Target: a TIR domain from Prochlorococcus.

Target sequence: MDKDSRKLTEEAWLICPNWTEVRRFTKNRNNKDKFFEYMFVDSGIVVGSNGESPPFMKTRKEIKIEDARKEYQQLITSGWQVTEPKW

Starting antibody Fv, numbered sequentially along each chain: VH: EVQLVQSGAEVKKPGESLKISCKGSGYTSTNYYIGWVRQMPGKGLEWMGDIDPDKSYTYYSEKFKVQVTISADKSISTAYLQWSSLKASDTAMYYCARRIYKGINAFDYWGQGTLVTVSS VL: DIVMTQTPLSLSVTPGQPASISCRSSQSLLDNGGKTLLHWYLQKPGQSPQLLIYEVSNRFEGVPDRFSGSGSGTDFTLKISRVEAEDVGVYYCMQTLQTPLTFGQGTKVEIK

Computed backbone of the complex, before any changes:
Amino acid sequence: MDKDSRKLTEEAWLICPNWTEVRRFTKNRNNKDKFFEYMFVDSGIVVGSNGESPPFMKTRKEIKIEDARKEYQQLITSGWQVTEPKW
Amino acid sequence: EVQLVQSGAEVKKPGESLKISCKGSGYTSTNYYIGWVRQMPGKGLEWMGDIDPDKSYTYYSEKFKVQVTISADKSISTAYLQWSSLKASDTAMYYCARRIYKGINAFDYWGQGTLVTVSS
Amino acid sequence: DIVMTQTPLSLSVTPGQPASISCRSSQSLLDNGGKTLLHWYLQKPGQSPQLLIYEVSNRFEGVPDRFSGSGSGTDFTLKISRVEAEDVGVYYCMQTLQTPLTFGQGTKVEIK
């Protein structure tokens, strides 16, 4: 996964500082809007040890890619760290 | 129409194994979990765990993690709850329910329940 | 674990009168994405639980408008504006913010 928010074209994962929550950013490839690109932003609960299990997903929202990039950067600034699926 | 159909009632003795089922129909999308909920006689509802059928990964309540196995067969849209060795204290009603994390974020449809009676 | 506490545990209501059920969580149910993950279920006698209200105040499909939910943070209320005979059963609040997912202990509603 790429840390650079400008490369949010596939899939990116962030984990919060206390390792209790993840945020997953994925492109909505089925969106047919000709003017805007959209991403799914998912919130999930960390289960098991150190992110080695699939997170238990609790919410999904769909937002414009520009807003997803802003959220990604805000989370990084708040101390969230880039992580990768280990499952 | 979304339906979850569970296997029929069971009468068992302590020490026997058991596997009960929950077959889903009327929906084709992913992004759902199938959860199992226990209701002991005259008691409230207890979450046992959820399974993601696509990843074949189960999220257990710690209380139930070593007591039961939750599994699924995606090819027939069926989830399972199983015991290797039943105890009298496993006597309860067991419900399956579908939980979506996209939209409602709740158990929106429930099976009819499977009554399991374990007596010596 | 998030403890869900319902009051009252039992409620006897004259038909046509309102009923109100309270649910309190041991911590806020507000998710970082701005949603409050509190839901209400009814289990009628001899039946499976059924979803009434999701995310505090949204009625599930087919639920009559006499049912409404409200609240925020840790304090939530389910109201039935005019109780009917078919509303008899046990009402549960439930949270889906954290594992383990937890229910309140239930509120039995009866007609007197």
């Amino acid at each position: 996964m790429d840390k650079d928010s400008r490369k949010l074209t596939e899939e990116a994962w962030l984990i919060c500082p206390n390792w209790t929550e993840v945020r997953r950013f994925t492109k909505n490839r089925n969106n047919k809007d000709k003017f805007f690109e959209y991403m799914f932003v998912d919130s999930g609960i960390v289960v098991g040890s150190n992110g080695e299990s699939p997170p238990f997903m609790k919410t999904r929202k769909e937002i414009k890619i520009e807003d997803a990039r802003k959220e990604y950067q805000q989370l990084i600034t708040s101390g969230w760290q880039v992580t990768e699926p280990k499952w | 129409e979304v339906q979850l159909v569970q296997s029929g009632a069971e009468v068992k003795k302590p020490g026997e194994s058991l596997k009960i089922s929950c077959k889903g129909s009327g929906y084709t999308s992913t992004n759902y979990y199938i959860g199992w909920v226990r209701q002991m006689p005259g008691k409230g509802l207890e979450w046992m765990g959820d399974i993601d059928p696509d990843k074949s990964y189960t999220y257990y309540s710690e209380k139930f993690k070593v007591q039961v196995t939750i599994s699924a067969d995606k090819s027939i849209s069926t989830a399972y709850l199983q015991w290797s060795s039943l105890k009298a204290s496993d006597t309860a009603m067991y419900y399956c329910a579908r939980r979506i994390y996209k939209g409602i974020n709740a158990f929106d449809y429930w099976g009819q329940g499977t009554l399991v009676t374990v007596s010596s | 674990d998030i403890v869900m506490t319902q009051t009252p545990l039992s409620l006897s209501v004259t038909p046509g009168q309102p009923a109100s059920i309270s649910c309190r969580s041991s911590q806020s149910l507000l998710d970082n994405g701005g949603k409050t993950l509190l839901h209400w279920y009814l289990q009628k006698p001899g039946q499976s639980p059924q979803l009434l209200i999701y995310e505090v105040s949204n009625r599930f499909e087919g639920v009559p408008d006499r049912f409404s939910g409200s609240g925020s943070g840790t304090d939530f209320t389910l109201k039935i504006s005019r109780v009917e005979a078919e509303d008899v059963g046990v009402y549960y609040c439930m949270q889906t913010l954290q594992t383990p997912l937890t229910f309140g202990q239930g509120t039995k509603v009866e007609i007197k």

Every structure and binding effect described here is computed, and none has been measured.

## Design 1: VL Thr99→Ile

On this prediction, VL Thr99→Ile would make binding stronger. Both side chains at this CDR-L3 position rest against target Phe56. Isoleucine is larger and lacks threonine's hydroxyl, so it probably offers the aromatic ring a better nonpolar surface. The mutation is carried forward.

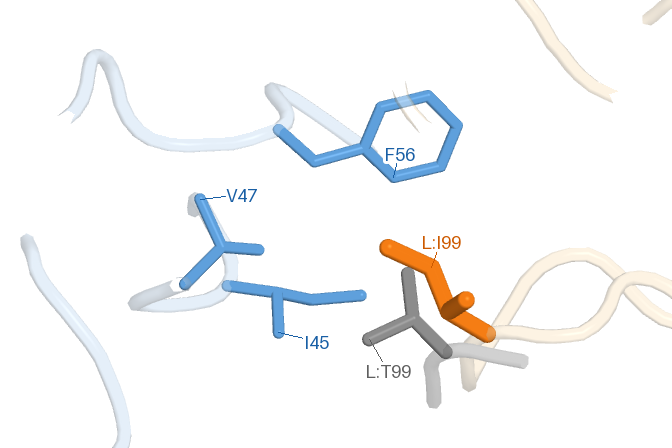
VL Thr99→Ile, with the old side chain in gray, the new one in orange, and target Ile45, Val47 and Phe56 in blue. Each close-up shows one of several predicted models, with close polar atoms joined by dashes; the text goes by what most predictions agree on, which may be fewer bonds.

## Design 2: VH Tyr57→Ile

Variant VH Tyr57→Ile is predicted to be strongly affinity-lowering. This CDR-H2 tyrosine lies against target Val47, Ser53 and Pro54 and hydrogen-bonds to the serine. With isoleucine, the complex cannot be modelled reliably, perhaps because both the broad ring and its hydroxyl are gone. VH Tyr57 stays.

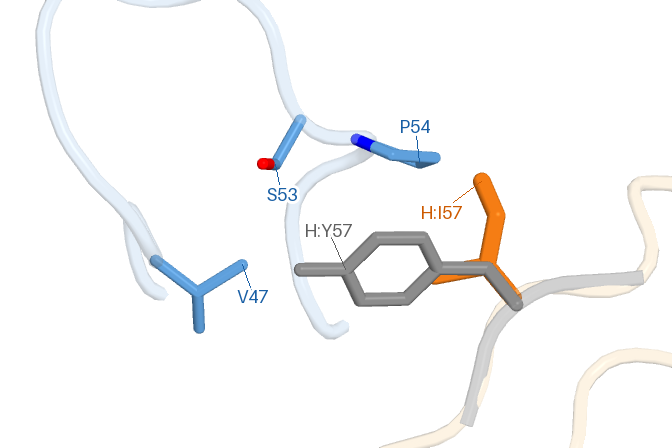
VH Tyr57→Ile laid onto the earlier design's pose, beside target Val47, Ser53 and Pro54.

## Design 3: VH Asp50→Met

Next is VH Asp50→Met. Predicted call: greatly reduces binding. The CDR-H2 aspartate touches target Phe56, while the methionine variant has no dependable placement. Although methionine usually suits an aromatic neighbor, this spot may need aspartate's particular size or charge. The mutation is dropped.

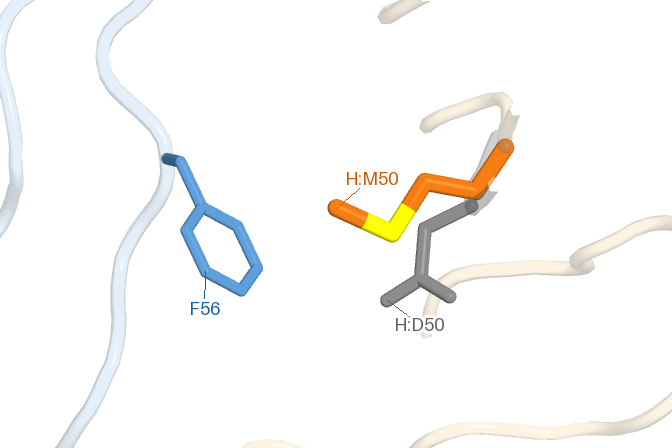
VH Asp50→Met beside target Phe56.

## Design 4: VH Lys55→Ser and VH Asn105→Glu

Computed binding change for VH Lys55→Ser with VH Asn105→Glu: a large decrease. In the best design so far, the CDR-H2 lysine contacts target Pro54 and Trp87, and the CDR-H3 asparagine contacts target Thr59. The variant's binding geometry is uncertain. Serine may be too short, or glutamate may fit poorly, but the effects cannot be separated. Neither is kept.

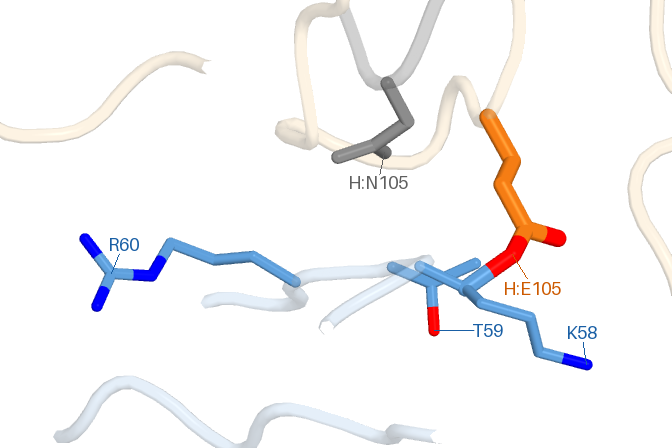
VH Asn105→Glu with target Lys58, Thr59 and Arg60.

## Design 5: VH Tyr59→Asp

With VH Tyr59→Asp in place, the antibody is expected to bind far more loosely. This CDR-H2 tyrosine spans target Val47, Pro54, Pro55 and Phe56, and hydrogen-bonds to the backbone of both prolines. No convincing complex emerges with aspartate, which is probably too short and too polar for this patch. The tyrosine is retained.

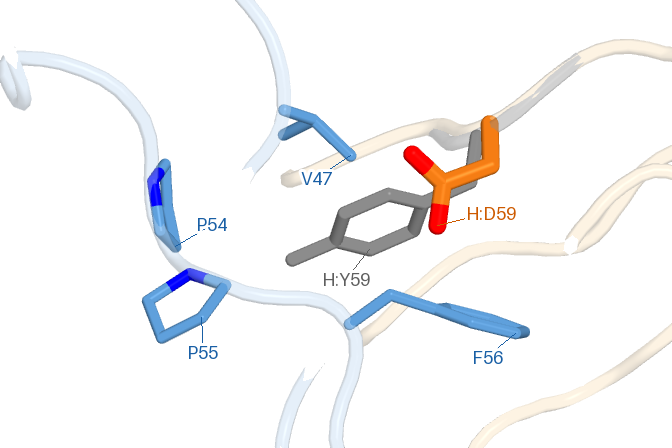
VH Tyr59→Asp overlaid on the earlier design's pose, with target Val47, Pro54, Pro55 and Phe56.

## Design 6: VL Asp31→Pro

The modelled outcome of VL Asp31→Pro is a large loss of binding. The CDR-L1 aspartate forms a salt bridge with target Lys58, despite sitting near the like-charged target Glu21. The proline variant cannot be placed with confidence. It gives up the charge needed for that bridge and may also distort the loop. The aspartate stays.

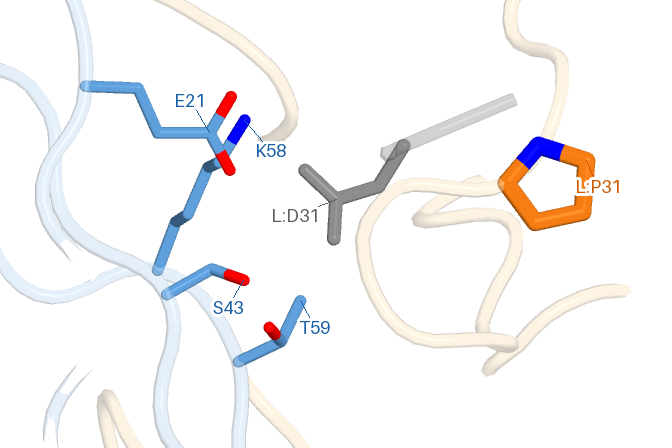
VL Asp31→Pro laid onto the earlier design's pose, with target Glu21, Ser43, Lys58 and Thr59.

## Design 7: VH Arg99→Ile and VH Lys102→Tyr

On this prediction, VH Arg99→Ile with VH Lys102→Tyr would make binding much weaker. In CDR-H3, VH Arg99 leans on target Phe56 and hydrogen-bonds to the backbone of target Met57, while VH Lys102 touches target Arg60 despite their shared charge. The variant yields no trustworthy structure of the complex. Losing the hydrogen bond may outweigh any relief of repulsion, though neither mutation is isolated here. Both are dropped.

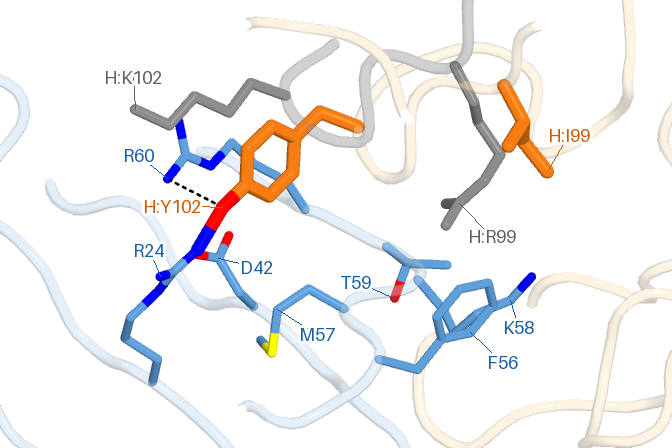
VH Arg99→Ile and VH Lys102→Tyr with target Arg24, Asp42 and Phe56 through Arg60.

## Design 8: VH Asp50→Trp and VH Tyr59→Met

The variant combining VH Asp50→Trp and VH Tyr59→Met is computed to be sharply affinity-lowering. Both original residues contact target Phe56, and the new contacts are unresolved. Tryptophan may crowd that ring, and methionine cannot replace the tyrosine's hydrogen bonds to the target backbone. Either could account for the loss, and neither is kept.

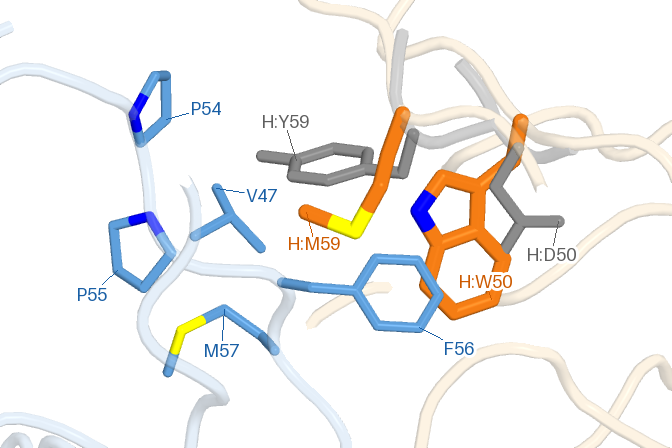
VH Asp50→Trp and VH Tyr59→Met overlaid on the earlier design's pose, with target Val47 and Pro54 through Met57.

## Design 9: VH Gly103→Ala

For VH Gly103→Ala, the predicted call is enhanced binding. The CDR-H3 glycine only grazes target Arg60, and alanine makes no consistent contact, so direct interactions do not explain the gain. Elsewhere, VH Tyr101 now meets target Asp42 and VL Lys35 meets target Thr59, although VH Lys102 comes near the like-charged target Arg24. Alanine may help by restricting the loop's flexibility. It joins VL Ile99 in the best design so far.

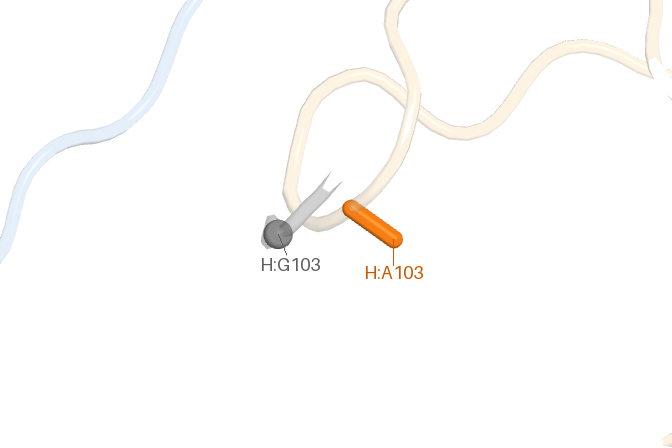
VH Gly103→Ala, with no target residue near enough to be drawn.

## Design 10: VH Tyr33→Arg and VH Asp50→Gly

Predicted binding change for VH Tyr33→Arg with VH Asp50→Gly: a steep decrease. Both original residues touch target Phe56, and the CDR-H1 tyrosine also hydrogen-bonds to the backbone of target Met57. The variant finds no clear binding arrangement. Arginine may be a poor substitute for the ring and glycine may leave a gap, but their shares of the loss are unknown. Both are set aside.

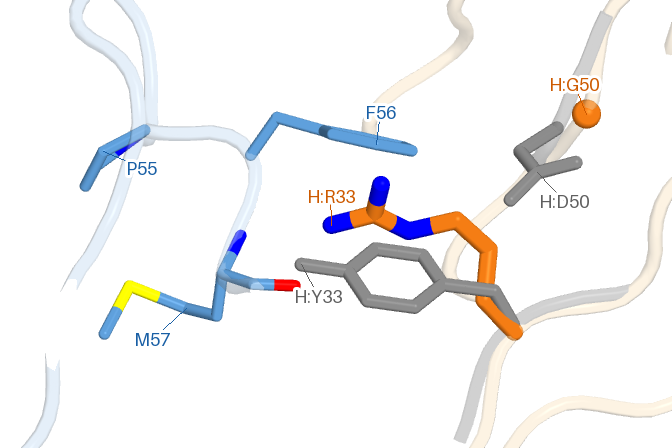
VH Tyr33→Arg and VH Asp50→Gly laid onto the earlier design's pose, with target Pro55, Phe56 and Met57.

## Design 11: VL Asn32→His

With VL Asn32→His in place, the antibody is predicted to bind about as before. The CDR-L1 asparagine rests against target Glu21 and hydrogen-bonds to it. Histidine bonds to both Glu21 and Arg23 of the target but loses the close packing, which may be an even trade. The asparagine remains in the best design so far.

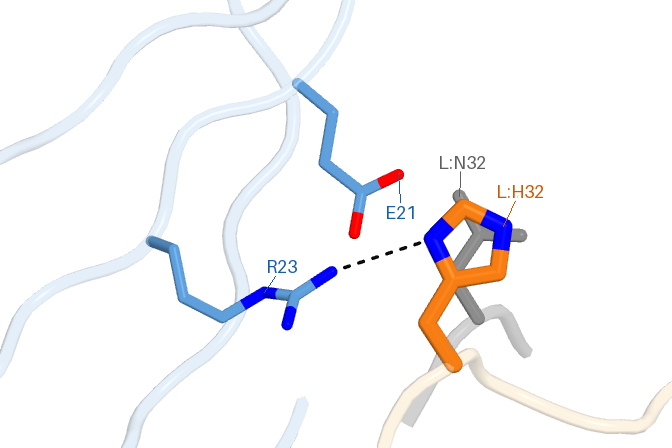
VL Asn32→His with target Glu21 and Arg23.

## Design 12: VH Tyr33→Leu

The computed outcome of VH Tyr33→Leu is a large loss of binding. Tyrosine engages target Phe56 and the backbone of target Met57, whereas the leucine variant cannot be positioned reliably. Leucine has neither ring nor hydroxyl, which suggests that hydrophobicity alone is insufficient here. The tyrosine stays.

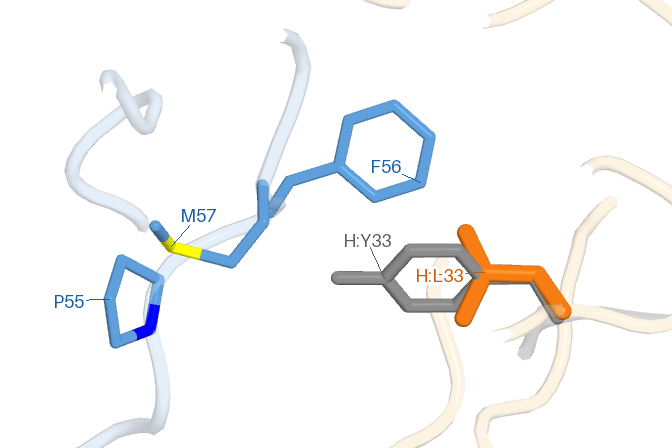
VH Tyr33→Leu overlaid on the earlier design's pose, with target Pro55, Phe56 and Met57.

## Design 13: VH Asn105→Pro and VL Asn32→Ser

On this prediction, VH Asn105→Pro with VL Asn32→Ser would make binding stronger. VH Asn105 touches target Lys58 and hydrogen-bonds to its backbone; proline sits against target Thr59 instead. VL Ser32 keeps the hydrogen bond to target Glu21, loses the packing there and adds a bond to target Arg23. Contacts also appear between VH Tyr101 and target Thr59, VL Lys35 and target Lys61, and VL Ile99 and target Ile45.

Proline may stiffen CDR-H3, and serine may fit neatly beside the charged pair, but neither can be credited alone. Histidine reaches the same two partners in design 11 without a gain, so the added bond is unlikely to be the whole explanation. Both mutations are carried forward.

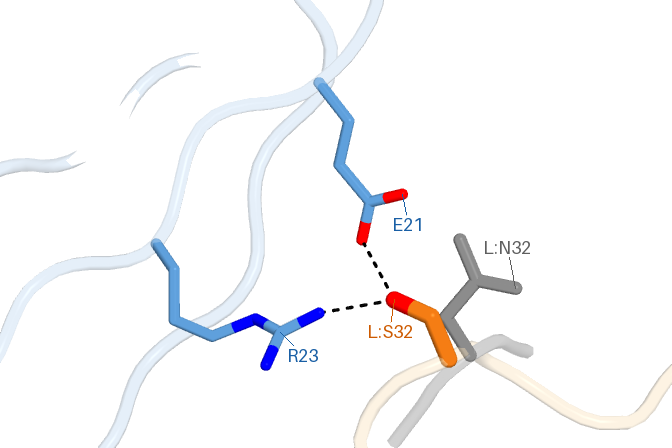
VL Asn32→Ser with target Glu21 and Arg23.

## Design 14: VL Asp31→Asn

Variant VL Asp31→Asn is modelled as strongly affinity-lowering. The aspartate now hydrogen-bonds to target Ser43 as well as pairing with target Lys58. Asparagine has nearly the same shape, yet leaves the complex poorly defined. Together with the proline result, this suggests that the salt bridge outweighs any repulsion from target Glu21. The mutation is dropped.

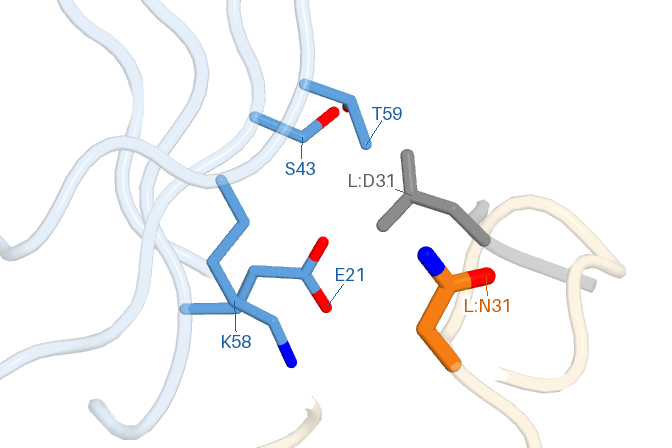
VL Asp31→Asn with target Glu21, Ser43, Lys58 and Thr59.

## Design 15: VH Pro105→Arg

Next is VH Pro105→Arg. Predicted call: greatly reduces binding. Arginine trades proline's contact with target Thr59 for a hydrogen bond to the backbone of target Arg60. VH Lys102 is no longer close to target Arg24, but VL Gly33 and VL Lys35 both lose contact with target Lys61. A long, positive side chain may unsettle the fit along this basic strand. The proline stays.

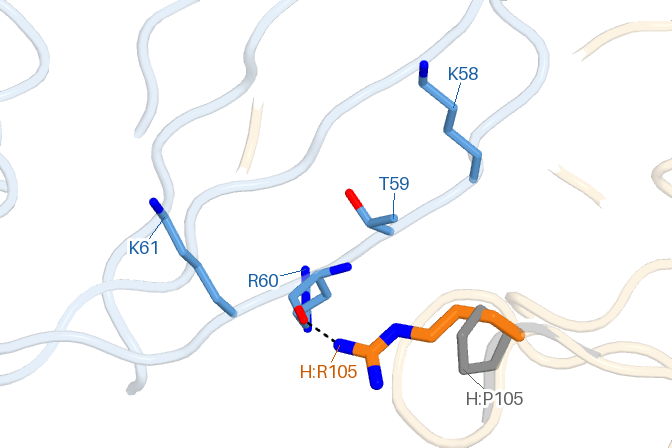
VH Pro105→Arg with target Lys58, Thr59, Arg60 and Lys61.

## Final design

The best design overall is design 13, which carries VH Gly103→Ala, VH Asn105→Pro, VL Asn32→Ser and VL Thr99→Ile. It is predicted to bind far better than the start, and its interface is modelled with confidence.

Final sequence: VH: EVQLVQSGAEVKKPGESLKISCKGSGYTSTNYYIGWVRQMPGKGLEWMGDIDPDKSYTYYSEKFKVQVTISADKSISTAYLQWSSLKASDTAMYYCARRIYKAIPAFDYWGQGTLVTVSS VL: DIVMTQTPLSLSVTPGQPASISCRSSQSLLDSGGKTLLHWYLQKPGQSPQLLIYEVSNRFEGVPDRFSGSGSGTDFTLKISRVEAEDVGVYYCMQTLQIPLTFGQGTKVEIK

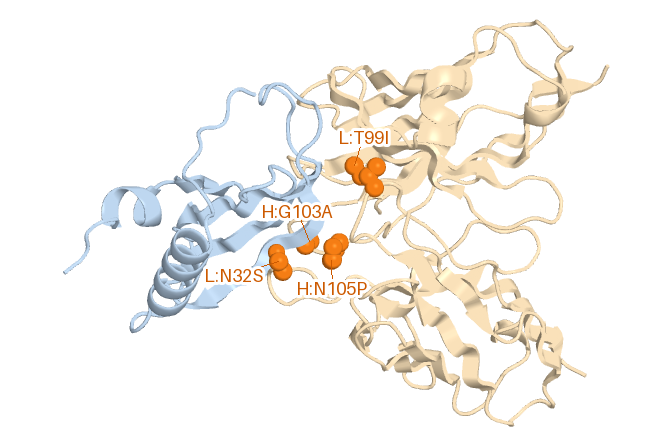
The whole final complex, with the target in pale blue, the antibody in pale orange and the side chains that differ from the start as orange spheres.

## What this target wants

The predictions favor enclosing target Phe56 with VH Tyr33, Trp47, Asp50, Tyr59 and Arg99, together with VL Ile99 and Leu101. At VL 99, nonpolar isoleucine is preferred to threonine. At VH 33, 57 and 59, the preference is for tyrosines, which both cover the target's Ser53 to Met57 stretch and hydrogen-bond to it, largely through its backbone.

Along the target's basic Lys58 to Lys61 strand, the predictions favor a negative charge at VL 31 and a CDR-H3 with Ala103 and Pro105, which may steady VH Tyr101 against the surface. VL 32 accommodates several polar side chains that hydrogen-bond to target Glu21. The gain with serine there is seen only together with VH Pro105.

The predictions argue against replacing those three tyrosines with aliphatic or charged residues, neutralizing VL Asp31, or putting a long, charged side chain at VH 105. They also disfavor a bulky hydrophobic residue at VH 50, even though its neighbor on the target is aromatic.